Mutations in a minibinder against a transglycosylase SLT domain protein

The target was a transglycosylase SLT domain-containing protein from unclassified Verrucomicrobiota.

Target sequence: MLALAAGFAYLAVRSGDSVYTFYEWMSPARFHQYDRLIRAVAAEHHLDPMLVKAVVWRESRFDPGKHGSHGERGLMQVSEKAANEWAHESKIDSFQVERLFDPKTNLEAGTWYLHRAFERWEAQSDPTPFALAEYNAGASRVERWSGGSGGSSIPVKQFLQNIDFPGTRKYVDSIIQRYQFYQQRGQM

Starting binder sequence: SYDRYASEEDEKKNFRKDILEDMLETLHVVYFMLVMIIPPTEENKEILEKIKEIYEFMKKILEELIAL

Predicted starting complex, target first:
Amino acid sequence: MLALAAGFAYLAVRSGDSVYTFYEWMSPARFHQYDRLIRAVAAEHHLDPMLVKAVVWRESRFDPGKHGSHGERGLMQVSEKAANEWAHESKIDSFQVERLFDPKTNLEAGTWYLHRAFERWEAQSDPTPFALAEYNAGASRVERWSGGSGGSSIPVKQFLQNIDFPGTRKYVDSIIQRYQFYQQRGQM
Amino acid sequence: SYDRYASEEDEKKNFRKDILEDMLETLHVVYFMLVMIIPPTEENKEILEKIKEIYEFMKKILEELIAL
Repeated sequence: MLALAAGFAYLAVRSGDSVYTFYEWMSPARFHQYDRLIRAVAAEHHLDPMLVKAVVWRESRFDPGKHGSHGERGLMQVSEKAANEWAHESKIDSFQVERLFDPKTNLEAGTWYLHRAFERWEAQSDPTPFALAEYNAGASRVERWSGGSGGSSIPVKQFLQNIDFPGTRKYVDSIIQRYQFYQQRGQM
Repeated sequence: SYDRYASEEDEKKNFRKDILEDMLETLHVVYFMLVMIIPPTEENKEILEKIKEIYEFMKKILEELIAL
């Protein structure tokens, strides 16, 4: 009992990408079923579909029914506030947040929000870490971690060091690592 | 404002939950790997039953911790 529990805890700490790579290999339908839809919504917003997929992987592990602790819903863990703003800007009448459990609706709202985060940080030489941090923790916190630099660039390493939310730092790092994994293998 | 976390304390609580959910997913993968590589022979029946018992026990604990 105790020895196997300790062995599991060790593997859980050490097993990052190789554990999830094995899981994907064993469950290909789960990890690839949204690839066409992700390509479509990413193209609509001029985002790399491999990046959008890495966000979906991190937010929900491709579970369209996932509930977040703060009312986030679905594949990209979209908040009610972000979804209502997306619906308003998209002129969707009578939007109900339960529609966020629909994969297409969720991906459209989530990718729209991610695109807006990229636009906010487009002055940075590499906006990706900033946009991901904003997606997770909100624009006001990313403004603080960037030193209020709005139109000025800061080194990505300095920005990541300034993040004082350890969950947000891990969120950004893990998505970039997953994104690089998709890029290196040459497929989503 | 699109702040997901009301405070630093709220973020830390969410971070703990995220770690527990990652551990639950890892537990599932490790269990599946063990079942796949251990042949279901009569000699291995008892160890496979113990592995299942440990998996179910750990799964229950992690689910309870996530619900807190």

Every structure and every change in binding described here came from prediction, not measurement.

Carrying phenylalanine in place of Tyr2 and leucine in place of Phe15, the first mutant was predicted to bind more weakly than the starting design, which remained the working design. In the binder's N-terminal loop, Tyr2 had hydrogen-bonded to target Glu85 and Arg116; phenylalanine, lacking the hydroxyl, only grazed the surface. In the first helix, Leu15 still met target Pro166 and Gly167 but no longer reached Lys170. Either loss could have been responsible.

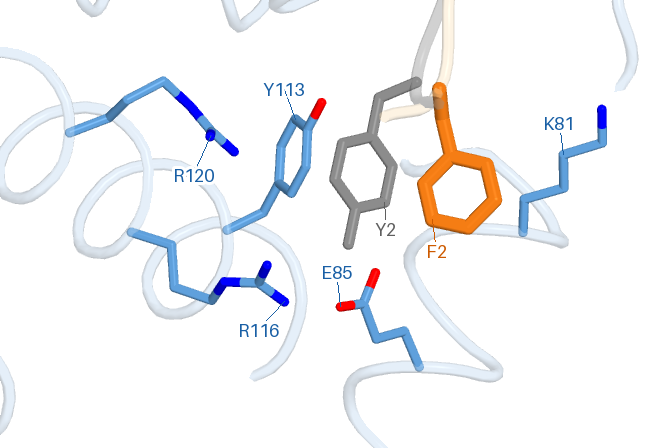
Phenylalanine in place of Tyr2 near target Glu85, Tyr113 and Arg116, with the old side chain gray, the new one orange and target residues blue. Here and below, any dashes link polar atoms that lie close in one sampled model; the text counts only contacts that most of the models share.

Checked in silico, proline in place of Glu8, isoleucine in place of Thr26 and glutamate in place of Ile54 together made little difference and were not kept. Pro8 lay against target Phe165 and Ile26 against target Val19, as their predecessors had, while position 54, in the second helix, made no lasting contact in either form.

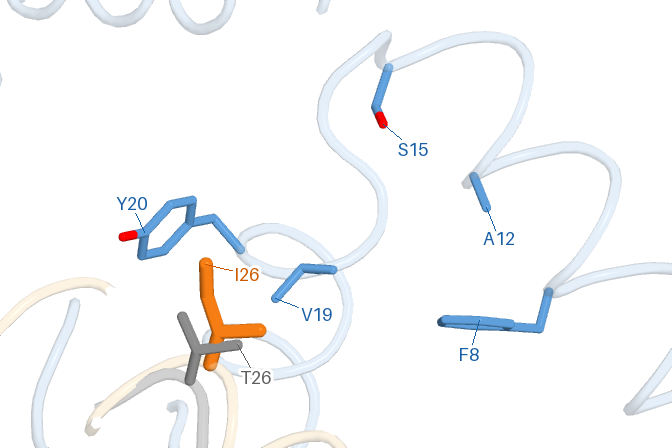
Isoleucine in place of Thr26, near target Phe8, Ala12 and Val19.

The predicted affinity of the mutant with leucine in place of Tyr2 and asparagine in place of Arg4 came out far behind that of the working design. No reliable binding mode emerged. Arg4 had formed salt bridges with target Glu59 and Glu72, which a short, neutral amide could not replace, although losing the tyrosine's hydrogen bonds may also have mattered.

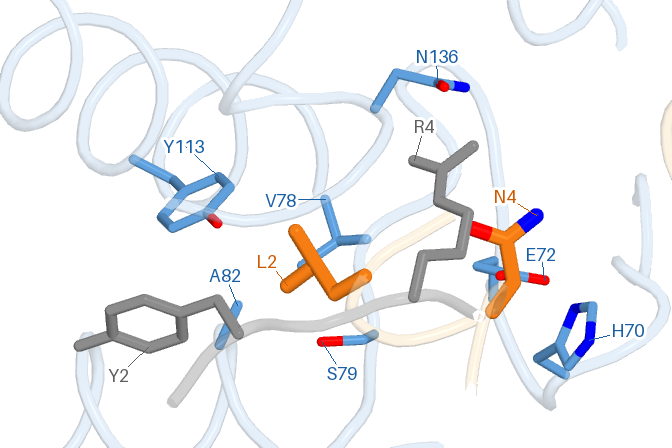
Leucine in place of Tyr2 and asparagine in place of Arg4, overlaid on the earlier pose near target Glu72, Tyr113 and Asn136.

With phenylalanine in place of Tyr5 and leucine in place of Lys17, the binder was expected to be no different in strength from the working design, which was retained. Phe5 lost the hydrogen bond and packing with target Asn136, but kept its ring against His70, Ala137 and Phe165 and its backbone bond to Arg141. Leu17 gave up a hydrogen bond to target Ser69, while binder Asn14 gained one. The lost bonds thus appeared dispensable or compensated.

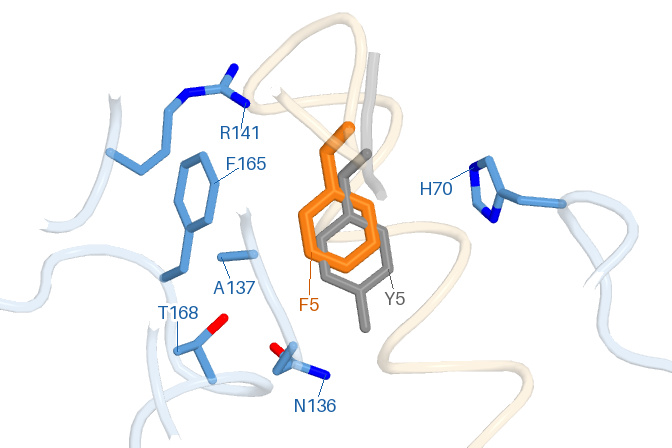
Phenylalanine in place of Tyr5, near target His70, Asn136 and Phe165.

When modelled, arginine in place of Lys17 with tyrosine in place of Val30 looked like a step down. The mutant could not be placed with confidence, so the cause was unclear. Lys17 had bonded to target Ser69, whereas Val30 had no stable partner on the target.

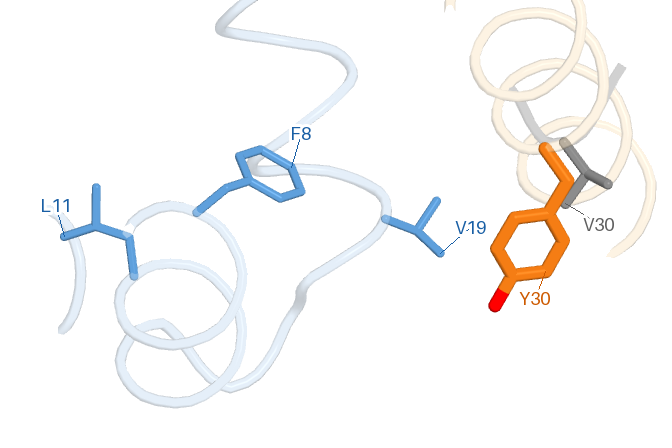
Tyrosine in place of Val30, near target Phe8, Leu11 and Val19.

The computed affinity of the mutant with aspartate in place of Ser1 and proline in place of Glu8 came out ahead, and it became the working design. Ser1 had only brushed target Lys81; Asp1 formed a salt bridge with target Arg116, despite the like charge of Glu85 nearby. Binder Tyr2 gained packing against Lys81, and Pro8 stayed on target Phe165 at the start of the first helix, where proline is generally tolerated. Its earlier appearance in a neutral mutant pointed toward the aspartate as the cause, but neither mutation was tested alone.

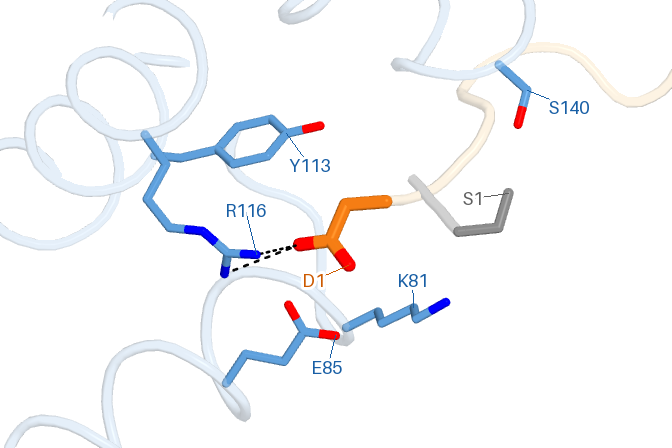
Aspartate in place of Ser1, near target Lys81, Glu85 and Arg116.

Bearing asparagine in place of Arg4, aspartate in place of Ser7 and isoleucine in place of Leu27, the binder was predicted to be far weaker than the working design. It found no dependable pose. Ser7 had skimmed target Arg141, and Leu27 had rested on target Phe8. This second large setback involving Arg4 suggested that its salt bridges mattered, though other mutations accompanied it both times.

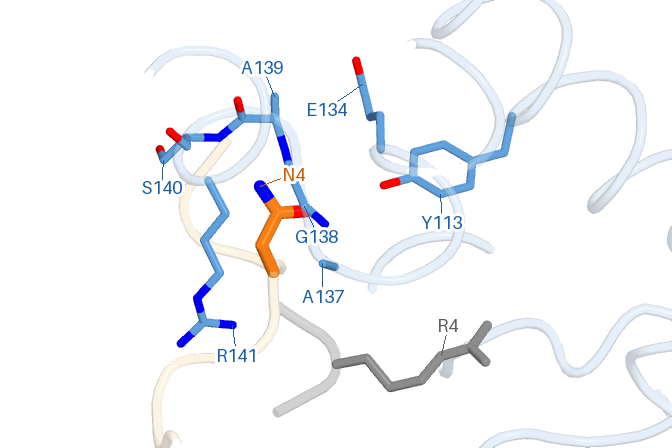
Asparagine in place of Arg4, overlaid on the earlier pose with target Tyr113, Glu134 and Arg141.

In silico, lysine in place of Asp10, isoleucine in place of Glu11 and valine in place of Lys17 looked like a severe downgrade. The complex was too uncertain to interpret, but the original side chains had all made hydrogen bonds to the target: Asp10 to His70, Glu11 to the backbone of Gly167 and Thr168, and Lys17 to Ser69. A carboxylate suits the exposed backbone amides at the start of a helix, a likely role for Glu11 that isoleucine could not fill.

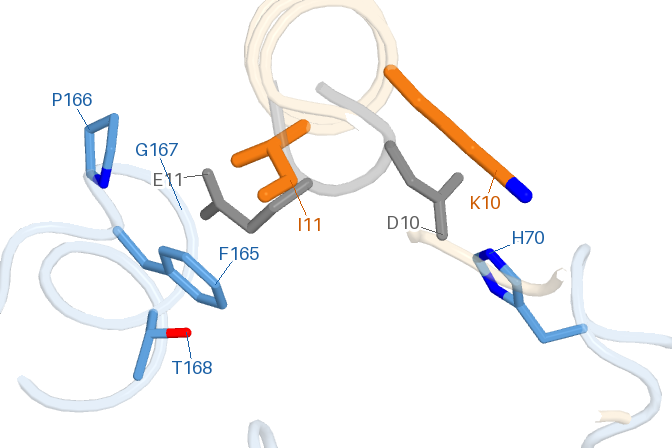
Isoleucine in place of Glu11 and lysine in place of Asp10, near target His70, Gly167 and Thr168.

Set against the working design, the mutant with threonine in place of Leu34 and lysine in place of Glu53 fell behind in predicted affinity. Neither position held a steady contact with the target before or after, so the interface offered no explanation.

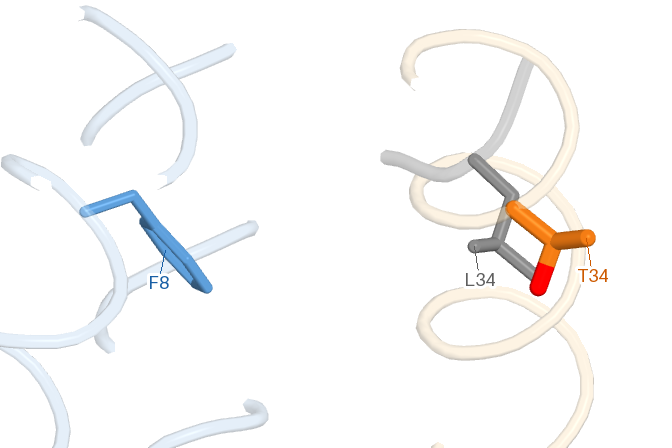
Threonine in place of Leu34, with target Phe8.

With isoleucine in place of Val29 as its only mutation, the binder was expected to be weaker than the working design. Valine had nestled against target Val19, Phe22 and Tyr23. Isoleucine lost Phe22, and a new hydrogen bond from binder Asp1 to the backbone of target Ala139 evidently did not compensate. The larger side chain may have fitted poorly where the binder and target helices met.

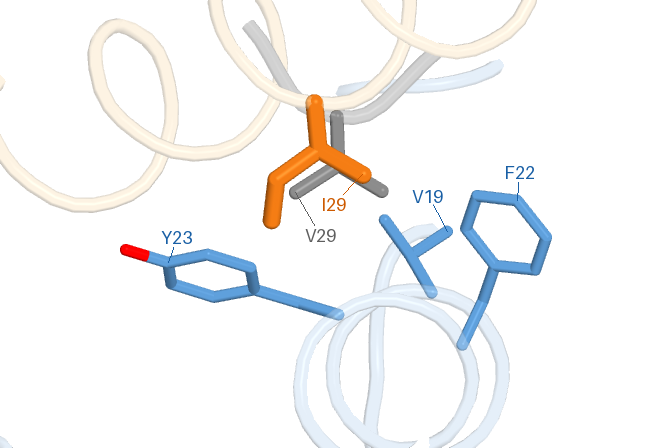
Isoleucine in place of Val29, near target Val19, Phe22 and Tyr23.

Modelled together, valine in place of Tyr2, phenylalanine in place of Glu11 and arginine in place of Ile54 amounted to a large downgrade. No trustworthy complex was obtained. In the working design, Tyr2 lay against target Lys81, Ala82 and Tyr113, Glu11 bonded to the target backbone, and Ile54 now touched target Met1 and Leu4. Each replacement plausibly mismatched its site in shape or polarity.

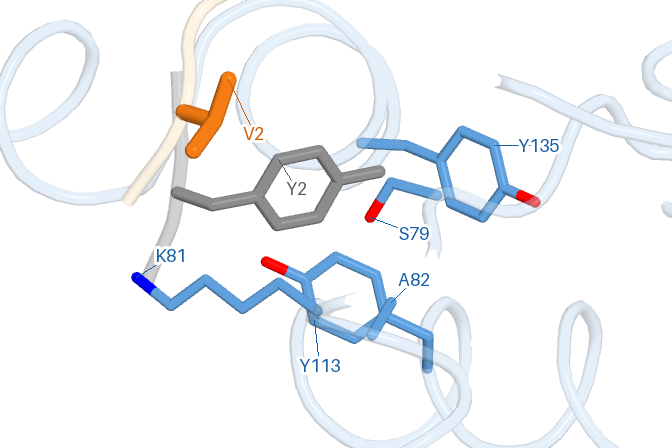
Valine in place of Tyr2, near target Lys81, Ala82 and Tyr113.

The predicted affinity of the mutant with phenylalanine in place of His28 came out ahead, and the mutation was carried forward. Histidine had made no persistent contact, whereas phenylalanine settled against target Tyr23 and Met26. Binder Met36 also gained contact with target Trp25, and binder Asp1 bonded to the backbone of target Ala139. This single mutation probably helped by extending the nonpolar face of the first helix onto a hydrophobic patch.

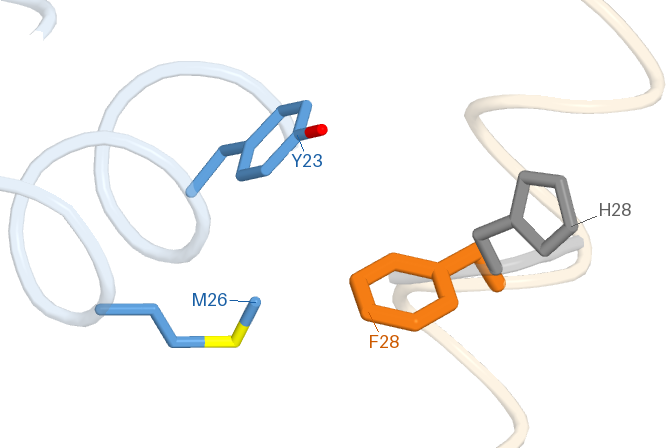
Phenylalanine in place of His28, near target Tyr23 and Met26.

Carrying lysine in place of Ser7 and arginine in place of Leu27, the binder was predicted to be much weaker than the working design. Its placement was uncertain. Lysine may have been repelled by target Arg141, and arginine would have put a charge where leucine had covered target Phe8.

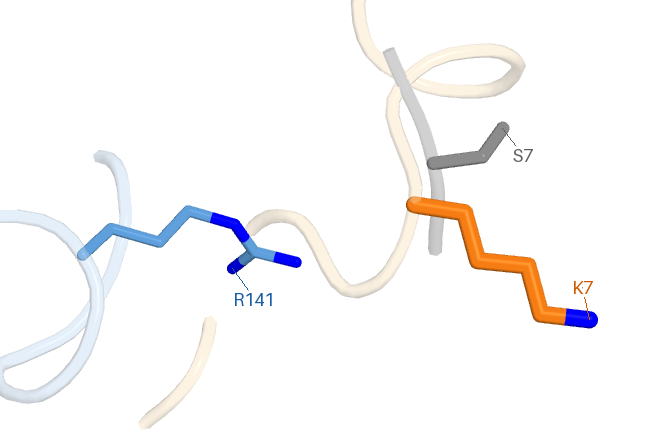
Lysine in place of Ser7, near target Arg141.

Checked computationally, asparagine in place of Asp3, aspartate in place of Asn14 and alanine in place of Val29 looked like an upgrade, and all entered the working design. Asn3 leaned on target Arg141, which aspartate had only grazed, while Asp14 remained marginal. Ala29 kept target Phe22 but released Val19 and Tyr23. Nearby, binder Met23 and Thr26 gained packing on target Phe8 and Val19, respectively, and binder Glu25 gained a backbone hydrogen bond with target Tyr23, although binder Lys17 lost its bond to Ser69. A smaller residue at position 29 may have let the helices settle together, consistent with the isoleucine result, but its effect was not isolated.

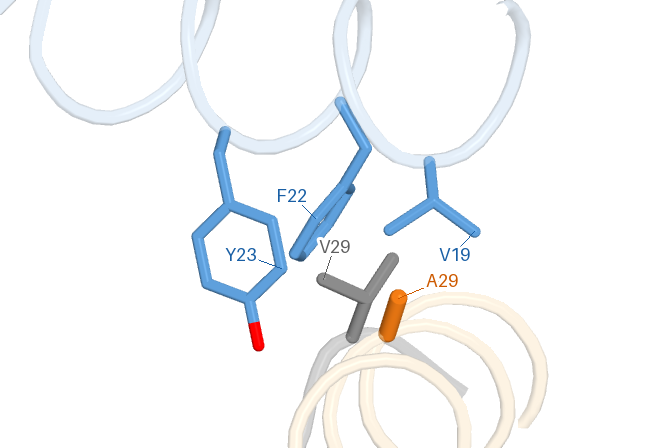
Alanine in place of Val29, near target Val19, Phe22 and Tyr23.

The computed affinity of the mutant with proline in place of Asp18 and isoleucine in place of Leu27 trailed far behind that of the working design. No convincing pose was found. Asp18 had formed salt bridges with target Arg58 and Lys170; proline removed that charge and probably distorted the middle of the helix. Isoleucine, now seen in two much weaker mutants, may also have disturbed packing on target Phe8.

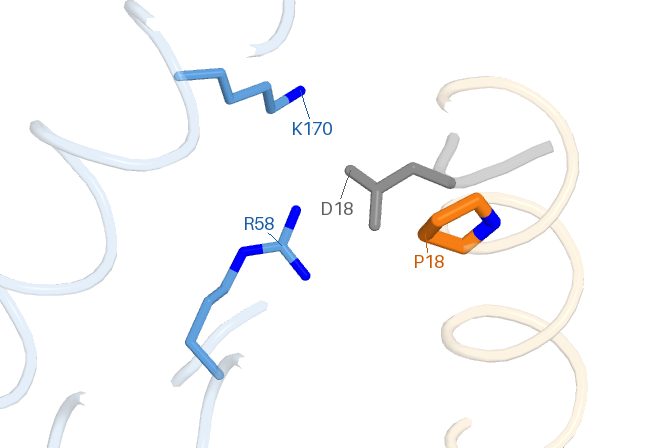
Proline in place of Asp18, near target Arg58 and Lys170.

The best design overall therefore carried Asp1, Asn3, Pro8, Asp14, Phe28 and Ala29. It was predicted to bind far better than the starting design, with a confidently modelled interface.

Final binder sequence: DYNRYASPEDEKKDFRKDILEDMLETLFAVYFMLVMIIPPTEENKEILEKIKEIYEFMKKILEELIAL

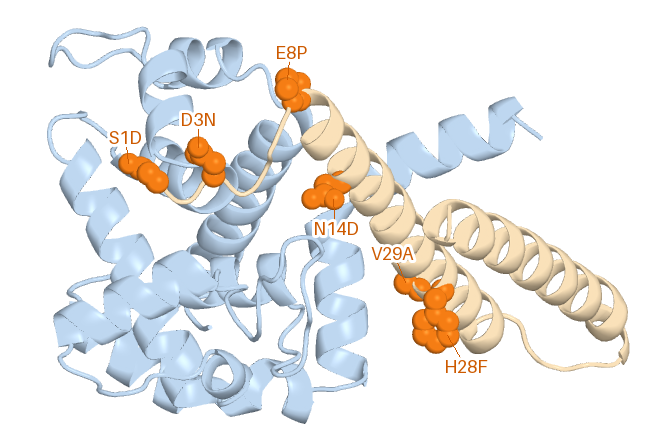
The whole final complex, with the target pale blue, the binder pale orange and side chains that differ from the start as orange spheres.

Taken together, the predictions favored a binder with polar anchors toward its N-terminus and a nonpolar face farther along its first helix. In the loop, they favored Tyr2 against target Glu85 and Tyr113, Arg4 paired with target Glu59 and Glu72, and an aromatic ring at position 5 beside target His70 and Phe165. Along the helix, the best design kept acidic side chains: Asp10 for target His70, Glu11 for the backbone of target Gly167 and Thr168, and Asp18, Asp22 and Glu25 for the target's basic patch of Arg58, Arg61 and Lys170. Support for these anchors came from modelled contacts and combined mutations.

The clearest preferences lay opposite target Phe22, Tyr23 and Met26, where the predictions favored phenylalanine at position 28 and a small nonpolar residue at 29, with Leu27 retained on target Phe8. They disfavored added bulk at position 29, and combinations that stripped the polar groups from positions 2, 4 or 11, put positive charges beside target Arg141 and Phe8, or placed proline in mid-helix.